# Mutating a minibinder against a cyanobacterial fibrillin-domain protein

The target is a plastid lipid-associated protein/fibrillin conserved domain-containing protein from Cyanobacteriota.

Target sequence: MTPLQTRRHQLKTQLLQSINALEIEDAILPVEHPAIDQIICELETLNPIDQPLRQEHWPMLLGSWALVYASRGTVVTRRLGRQFPLPVSIQRVWQRLTDSEGTGAGIATENGAVLSLPLFGELTATAQGVWNPYEEGESARVSFGAFTVQATRLLGIAGLHLPQITVPVLEFLRQEALWITSYLDEDLRFGRGATGNLFVFRR

Starting binder sequence: DDFDYEFDLDEDFDDFDEYFDKLYQQFKELMHSLIDLSDKTVLDLFKYFMAAVLFVEFLFGDGDDEAKFEYLDEVLEQFEKYENQ

Folding the sequences together gives this model.
């Protein structure tokens, strides 16, 4: 391996070790982790795939990704969790990227989360959207069209569920957003929103 | 019918209270059509439903923390209103 490839692998190991030491609620709803953010910023300078949204890179880009770290937006969602009569825990958060077959325009996205409810099962919430990459191949405009919620595993029983409920996207997904893919390799991907929020995905 | 249900919400709502009341009433009507539950239990389920909605909206949406705090405060006020009905 080259010295830069060695440094990248070392930083990637350090990053995943640091994130794995956090409870999922702290990793996705972080209080503040400047040491983790610094590792992410250095890894972005070592990004192995230039212009990651170009179609030639879709075999590596597309698929299912687990969200393992988010740098902001955390205090509000933690405060919301304190308002429930029973504790709610985050089971997983994902982003699935697929070819927008038939439209020819962009990358179809599914952004979702599963929340666990004691005694009642799981809630799965999903926002369906589209990424339209710019020609530079790093950023995309994102629009969301459908939002669904479903209660599943009622009474802890797999396959026992309520119907999916589809609602219009609410305040924070109504407008097109800017999304920047700042790092991509075979099993790790970083994204940034317009406000500078950092997202770390793995598979 | 069990596999997909779409709420009929006006996307041009300017009044948060009217929009949120309509969301709650449609959720309550759906729950009562599926299961014989008390209004208190339906409200608890609605709170969890909104938790899932807001979690995804706040996590993936671009709003700043102050806007999200203000929106959350309005939601919590509506929950208290419904608890007192």
């Amino acid at each position: 391996m080259t010295p830069l490839q060695t440094r990248r692998h070392q930083l990637k190991t350090q990053l995943l070790q640091s994130i794995n030491a956090l409870e999922i609620e702290d990793a996705i709803l972080p209080v503040e982790h400047p040491a983790i953010d610094q590792i992410i910023c250095e890894l972005e300078t070592l990004n192995p795939i230039d212009q990651p949204l170009r179609q030639e890179h879709w075999p590596m880009l597309l698929g299912s990704w687990a969200l393992v770290y988010a740098s902001r937006g955390t205090v509000v969602t933690r405060r919301l969790g304190r308002q429930f009569p029973l504790p709610v825990s985050i089971q997983r958060v994902w982003q699935r990227l697929t070819d927008s077959e038939g439209t020819g325009a962009g990358i179809a996205t599914e952004n979702g989360a599963v929340l666990s409810l004691p005694l009642f099962g799981e809630l799965t919430a999903t926002a369906q959207g589209v990424w339209n990459p710019y020609e530079e191949g790093e950023s995309a405009r994102v629009s969301f069209g459908a939002f669904t919620v479903q209660a599943t595993r009622l009474l802890g029983i797999a396959g026992l569920h309520l119907p999916q409920i589809t609602v219009p996207v609410l305040e924070f997904l109504r407008q097109e957003a800017l999304w920047i893919t700042s790092y991509l390799d075979e099993d790790l991907r970083f994204g940034r929103g317009a406000t500078g929020n950092l997202f770390v995905f793995r598979r | 019918d069990d596999f997909d249900y779409e709420f009929d919400l006006d996307e041009d709502f300017d009044d948060f209270d009217e929009y949120f009341d309509k969301l709650y009433q449609q959720f309550k009507e759906l729950m009562h059509s599926l299961i014989d539950l008390s209004d208190k239990t339906v409200l608890d389920l609605f709170k969890y439903f909104m938790a899932a909605v807001l979690f995804v909206e706040f996590l993936f949406g671009d709003g700043d923390d102050e806007a999200k705090f203000e929106y959350l405060d309005e939601v919590l006020e509506q929950f208290e209103k419904y608890e007192n009905q």

All structures and binding outcomes here are computed predictions, not measurements.

## D44->G and F49->L

Do D44->G and F49->L give better affinity than the starting binder has? No, predicted affinity is about equal, so the start remains the incumbent, the best design so far. In the binder's second helix, D44 only grazes target P85, so glycine has little contact to lose. Leucine at 49 keeps target V149 but gives up I165, apparently a tolerable loss.

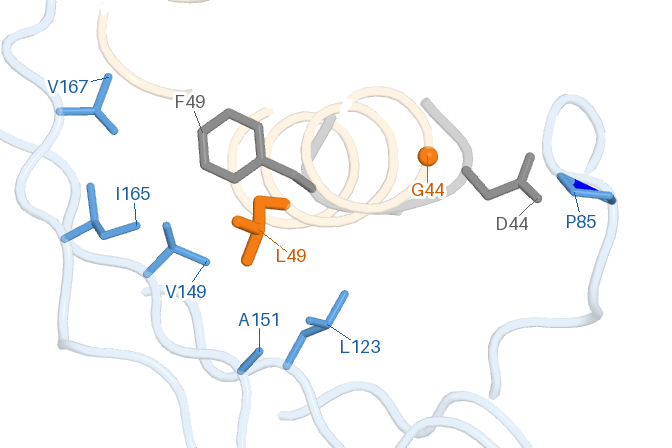
F49->L and D44->G near target P85, V149 and I165, with old side chains gray, new ones orange and target residues blue. Here and below, any dashes link polar atoms that lie close in one sampled model; the description keeps to bonds found in a majority of the models.

## F7->L and F69->L

Do F7->L and F69->L do anything to binding? Not really: they are predicted to be neutral, and the incumbent stays. Binder L7 loses target V167 but retains I165 and the backbone hydrogen bond to T166, which needs no aromatic ring. In the third helix, binder L69 keeps target V75 and V76 while losing R79.

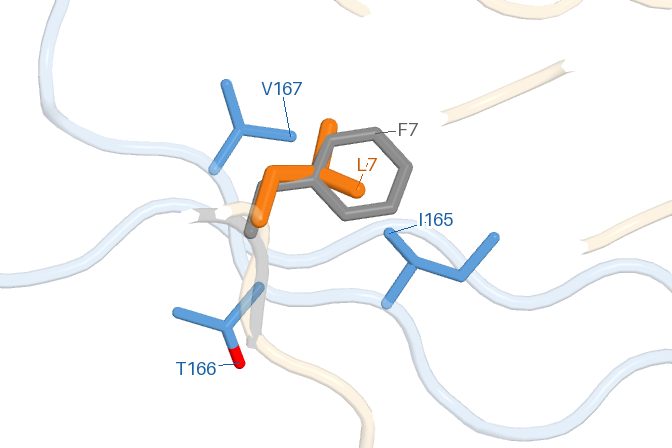
F7->L beside target I165, T166 and V167.

## E57->D and D62->Y

Would dropping E57->D and D62->Y mean missing a better binder? No, this mutant is expected to bind about the same and is set aside. Shortening binder E57 trades hydrogen bonds to the backbone of target L170, F172 and L173 for a salt bridge with R174. Binder Y62, in a loop, now hydrogen-bonds to the target's L173 backbone, perhaps compensating.

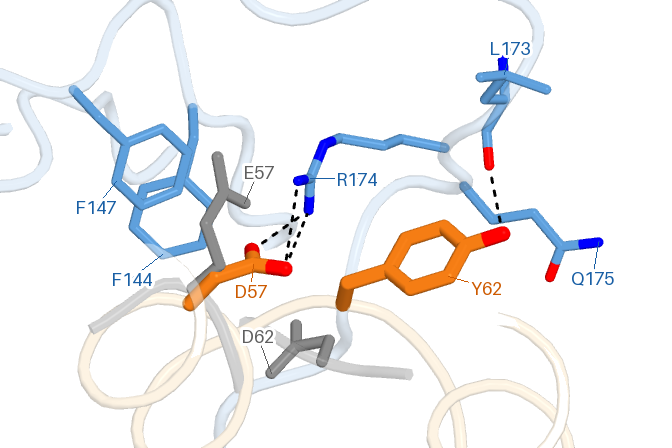
D62->Y and E57->D near target F147, L173 and R174, with the old binder overlaid on the new pose.

## F7->P, F55->H and L59->F

Do F7->P, F55->H and L59->F weaken or strengthen binding? They greatly weaken predicted binding, and the incumbent stands. The mutant cannot be placed reliably, so its contacts are unknown. Proline removes a backbone NH where binder F7 pairs with target T166, while histidine brings polarity where binder F55 meets target I90, V93 and L115. Either could hurt, as could enlarging binder L59 beside target L67.

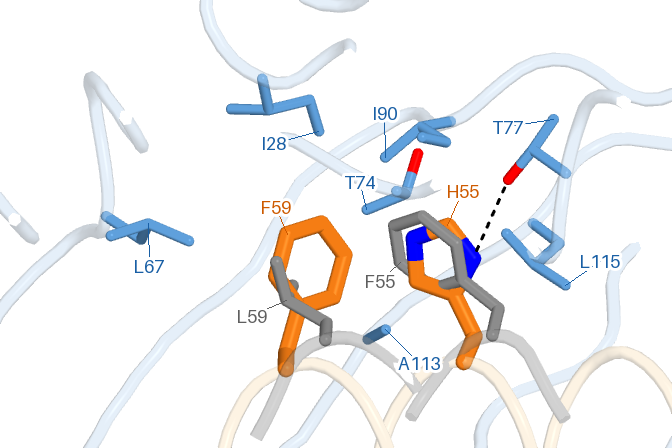
F55->H and L59->F with target I28, L67, I90 and L115.

## F27->L and F49->S

Do F27->L and F49->S tighten or loosen the modelled complex? Neither; it ranks about the same, and the incumbent remains. Binder L27, in the first helix, only brushes target I165, which both original rings rest against. Binder S49 still reaches target V149, suggesting that this design can manage without a large hydrophobic residue at 49.

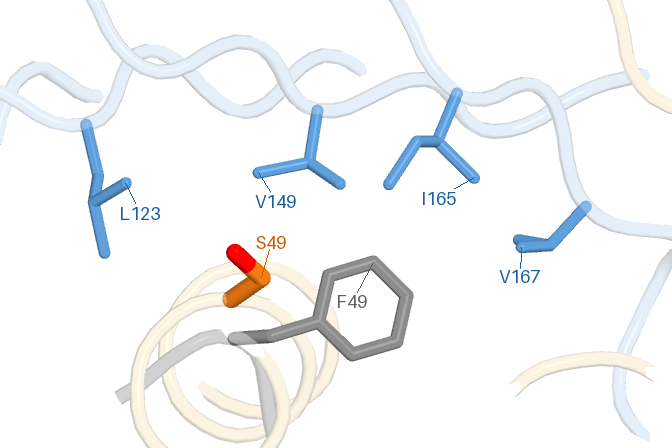
F49->S among target L123, V149, I165 and V167.

## D2->V and A51->F

Do D2->V and A51->F give better affinity than the incumbent has? Yes, predicted affinity improves, and both mutations carry forward. In the second helix, binder A51 touches only target F84, whereas phenylalanine also reaches V76, P85, L86, V88 and L115. Filling this hydrophobic space is the likelier source of the gain, since binder V2 merely skims target Q150 and Q164, but neither mutation is tested alone.

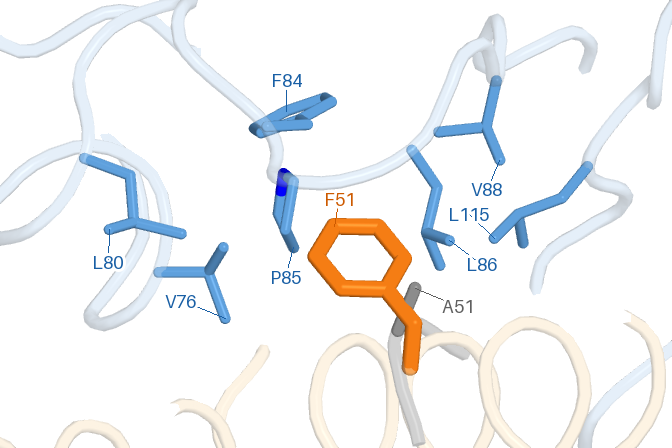
A51->F with target V76, F84, P85, V88 and L115.

## L34->F, L45->M and E57->V

Do L34->F, L45->M and E57->V affect binding at all? Not appreciably in the prediction, so none is kept. Binder F34 settles against target L162 and P163, and binder M45 meets target F120, where the leucines made only glancing contacts. Valine at 57 touches target F147 and L173 just as glutamate does, suggesting that the charge is dispensable.

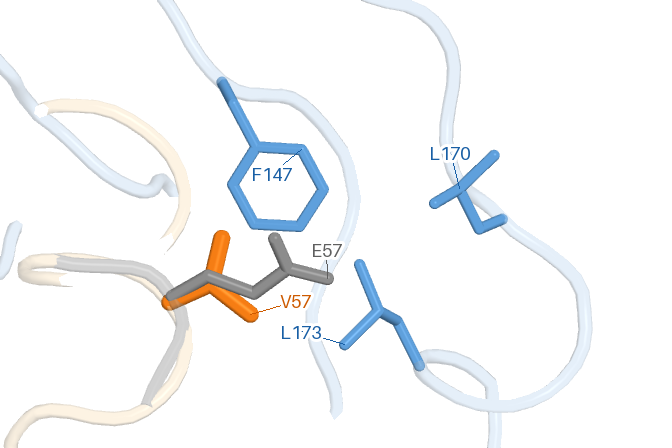
E57->V beside target F147, L170 and L173.

## M31->I, A52->L and F55->L

Would discarding M31->I, A52->L and F55->L lose a better binder? No, predicted binding declines sharply, so they go. Binder L52 spreads beyond target L115 to A113, L123, T124 and A125, and the binder shifts position. Binder L55 keeps target I90 but loses I28, V76 and A113, while binder I31 loses target L162. Extra bulk at 52 may displace the helix just as the smaller residue at 55 weakens its anchoring.

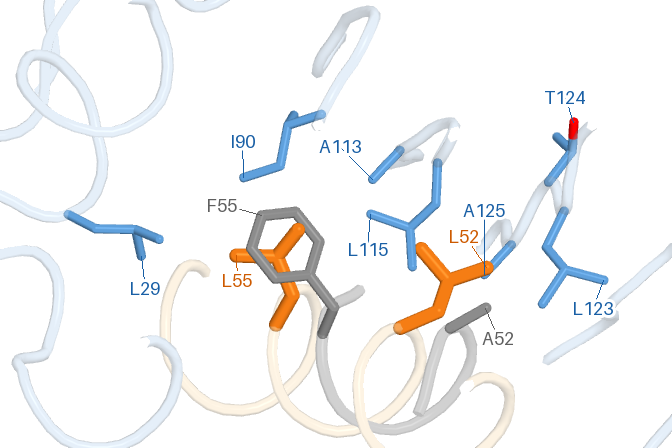
F55->L and A52->L with target I90, A113, L115 and L123.

## F27->I and L59->N

Is binding weakened or strengthened by F27->I and L59->N? It is predicted to be much weaker, and the incumbent holds. Binder I27 loses target I165. In the loop after the second helix, binder L59 rests on target V93, which asparagine hardly reaches. A polar amide probably suits this greasy surface poorly, though the loss at 27 may contribute.

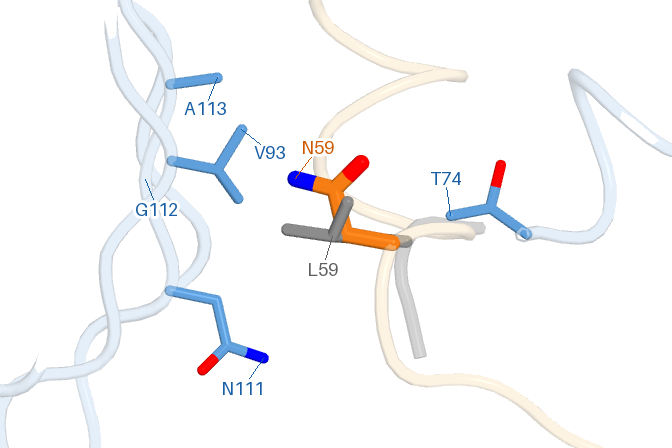
L59->N near target T74, V93 and G112.

## Y48->F, V56->I and D64->N

In the model, do Y48->F, V56->I and D64->N tighten or loosen the complex? They tighten it, and this mutant becomes the incumbent. Without its hydroxyl, binder residue 48 leaves target L86 and P87 and gains L115, S116, G121 and L123, plausibly sitting better among nonpolar side chains. The larger binder I56 adds target N111 and loses A113. Binder N64 makes no lasting contact, which points to the two second-helix mutations without separating them.

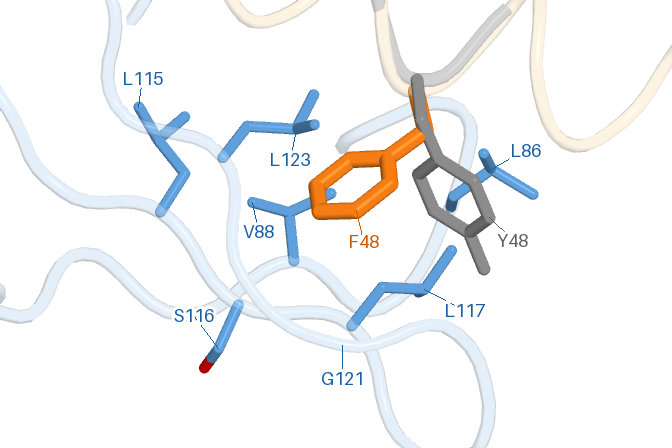
Y48->F among target V88, L115, L117 and L123.

## D44->M, F55->D and F60->M

Do D44->M, F55->D and F60->M improve on the incumbent's affinity? No, computed affinity is far poorer, and they are dropped. Binder D55 hydrogen-bonds to target T74 but abandons I28, I90, V93, A113 and L115, a hydrophobic pocket where a charge is probably costly. Binder M60 loses target L67, W179 and F199. New contacts from binder M44 to target F84 and P85 do not rescue the mutant.

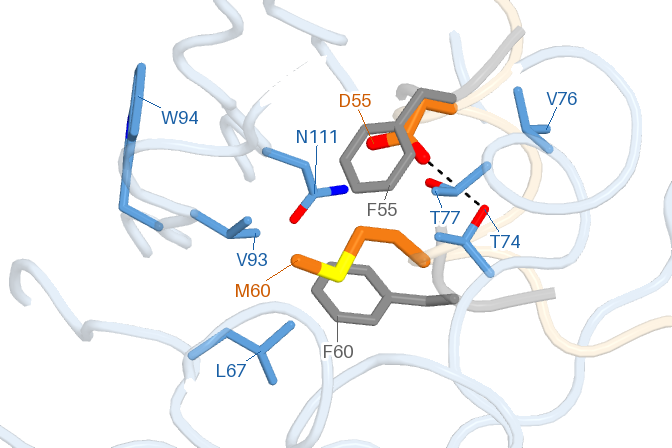
F60->M and F55->D with target L67, T74, V93 and N111.

## F51->Y, F69->L and Y71->E

Do F51->Y, F69->L and Y71->E make any difference to binding? Yes, they weaken it greatly in the model, so the incumbent stays. Binder Y51 trades target V76 and P85 for L80 and G81, perhaps to accommodate its hydroxyl. In the third helix, binder E71 loses target L170, and binder L69 swaps target V75, R78 and R79 for V76. F69->L was tolerated in the starting design, so suspicion leans toward the other two.

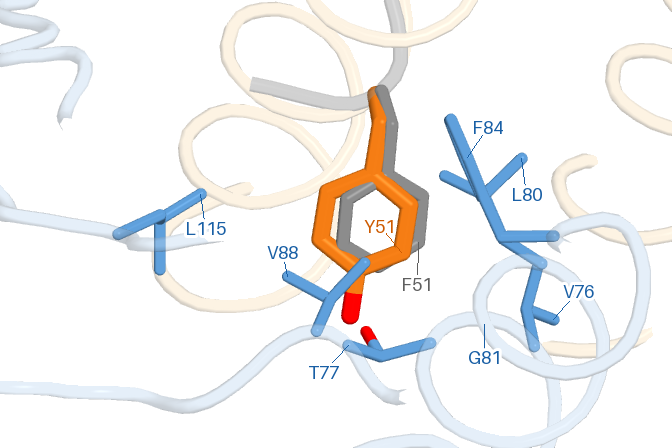
F51->Y near target V76, L80, G81 and F84.

## M31->V, K47->Q and L59->F

Would leaving out M31->V, K47->Q and L59->F mean missing an improvement? No, predicted binding declines, and they are left out. Binder V31 nearly loses target L162, while binder Q47 preserves the contact with target L86. Binder F59 adds target I28, L67 and T74 to V93, but binder G61 loses its hydrogen bond to target R78. The larger ring may disturb its loop despite touching more surface.

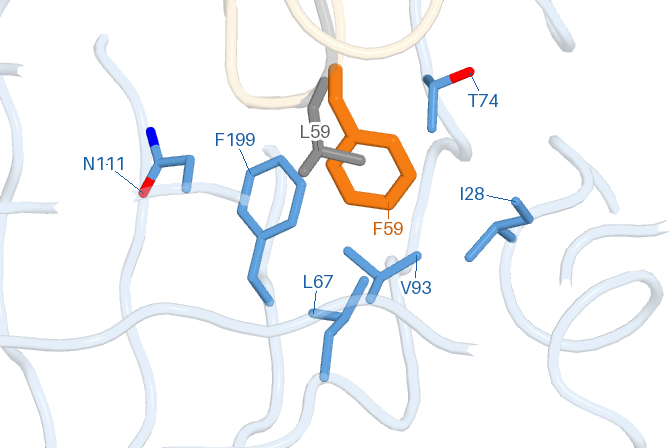
L59->F with target I28, L67, T74 and V93.

## F55->I and F79->L

Do F55->I and F79->L strengthen or weaken binding? They weaken it in the prediction, and neither is retained. Binder I55 touches target V76 and L115 but no longer I28, I90, V93 or A113. Hydrophobicity alone seems insufficient without the ring's reach. Binder L79, in the third helix, also loses target P85 and may share the blame.

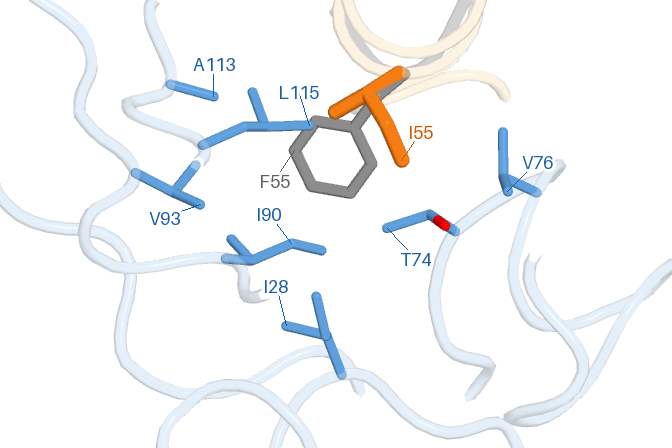
F55->I among target I28, V76, I90, V93 and L115.

## Y5->H, K47->F and F49->L

Is the modelled complex tighter or looser with Y5->H, K47->F and F49->L? It is looser, leaving the incumbent in place. In the binder's strand, H5 keeps its backbone hydrogen bonds but loses packing against target P163 and I165. Binder F47 only grazes target L86, and binder L49 loses target V167. F49->L was tolerated earlier, so the other mutations or accumulated small losses may be responsible.

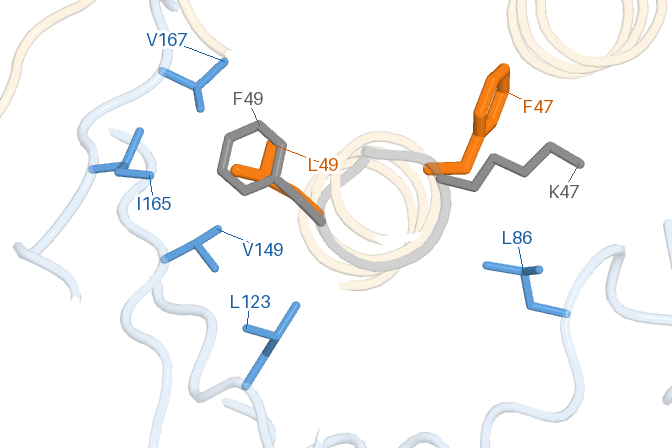
F49->L and K47->F near target L86, V149, I165 and V167.

## D4->P and F48->N

Do D4->P and F48->N offer better affinity than the incumbent? No, predicted affinity is poorer, and the incumbent remains. Binder N48 touches just target L86 and L117, giving up most of the patch covered by phenylalanine, including V88, L115, F120 and L123. That lost burial is a plausible cause. Binder position 4 has little contact either way, although proline could distort its strand.

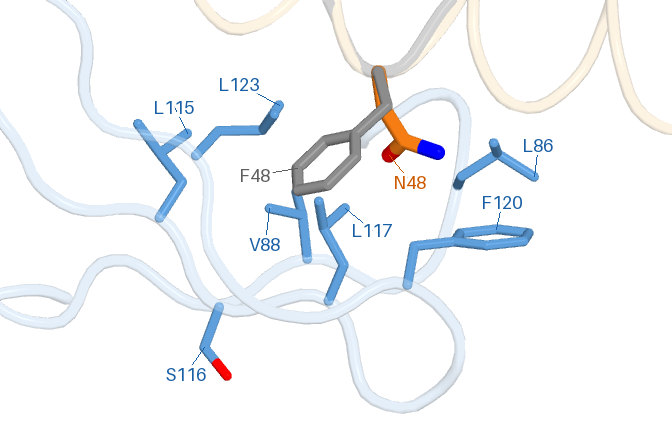
F48->N with target L86, V88, L117, F120 and L123.

## F3->Y and Y5->Q

Do F3->Y and Y5->Q change binding at all? Not really; the computed effect is neutral, and they are not adopted. Binder position 3 stays at the fringe, near target P163. Binder Q5 loses the ring's contacts with target P163 and I165 and the backbone bond to Q164, but still pairs with T166. The tyrosine therefore appears replaceable.

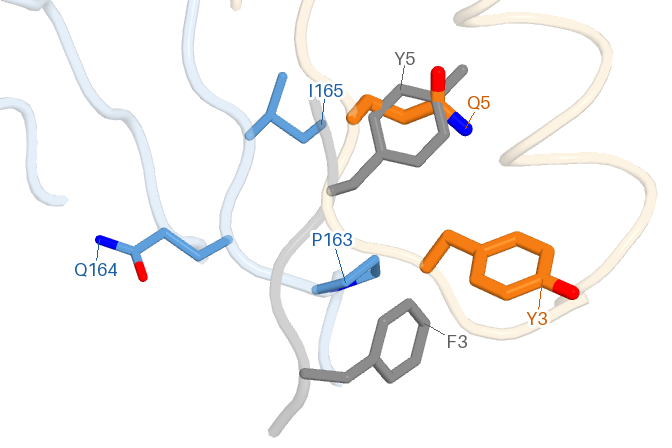
Y5->Q and F3->Y beside target P163, Q164 and I165.

## E11->Y and A52->K

Would passing over E11->Y and A52->K sacrifice a better binder? No, predicted binding falls steeply, and the incumbent is kept. No trustworthy bound arrangement emerges, so only the old contacts offer clues. Binder E11 sits in a loop and scarcely meets target P168, whereas binder A52 nestles against target L115 and L123. A long, charged lysine probably fits that nonpolar space badly.

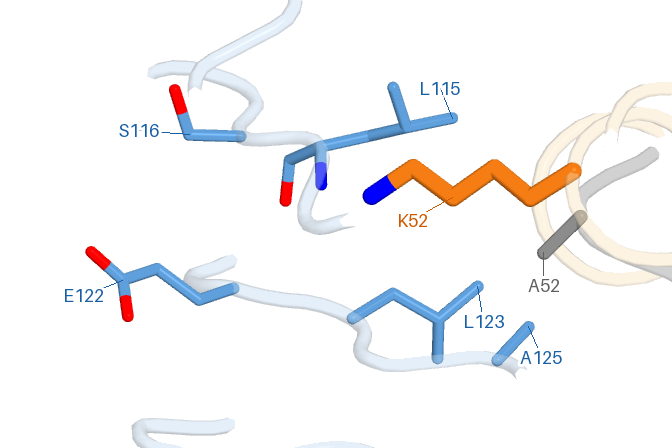
A52->K with target L115, L123 and A125.

## What the target wants from a binder

The best design carries D2->V, Y48->F, A51->F, V56->I and D64->N. It is predicted to bind far better than the start, with a confidently modelled interface.

Final binder sequence: DVFDYEFDLDEDFDDFDEYFDKLYQQFKELMHSLIDLSDKTVLDLFKFFMFAVLFIEFLFGDGNDEAKFEYLDEVLEQFEKYENQ

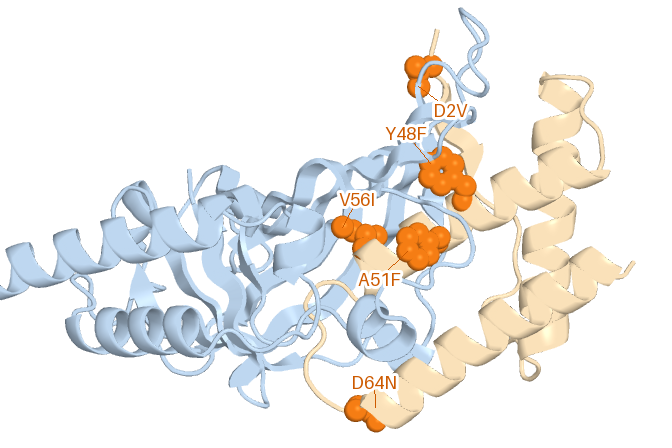
The final complex, with the target pale blue, the binder pale orange and side chains that differ from the start as orange spheres.

The predictions favor a hydrophobic second helix laid against the target's strands and neighboring loops, though every positional preference is inferred from combined mutations. Phenylalanine suits binder position 48 against target L115, L117 and L123, position 51 against target V76, F84 and V88, and position 55 against target I28, I90 and V93. Alongside these rings, the favored binder has a small alanine at 52 and isoleucine at 56, followed by L59 and F60 in the loop.

The binder's strand pairs with the target backbone around Q164 and T166, and its side chains at 3, 5 and 7 tolerate some change. Binder positions 49 and 57 also accept substitutions in the earlier designs.

The predictions argue against polar or charged replacements at binder positions 48, 51, 55 and 59, bulk at 52, aliphatic substitutes for F55, phenylalanine at 59, and proline in or beside the strand.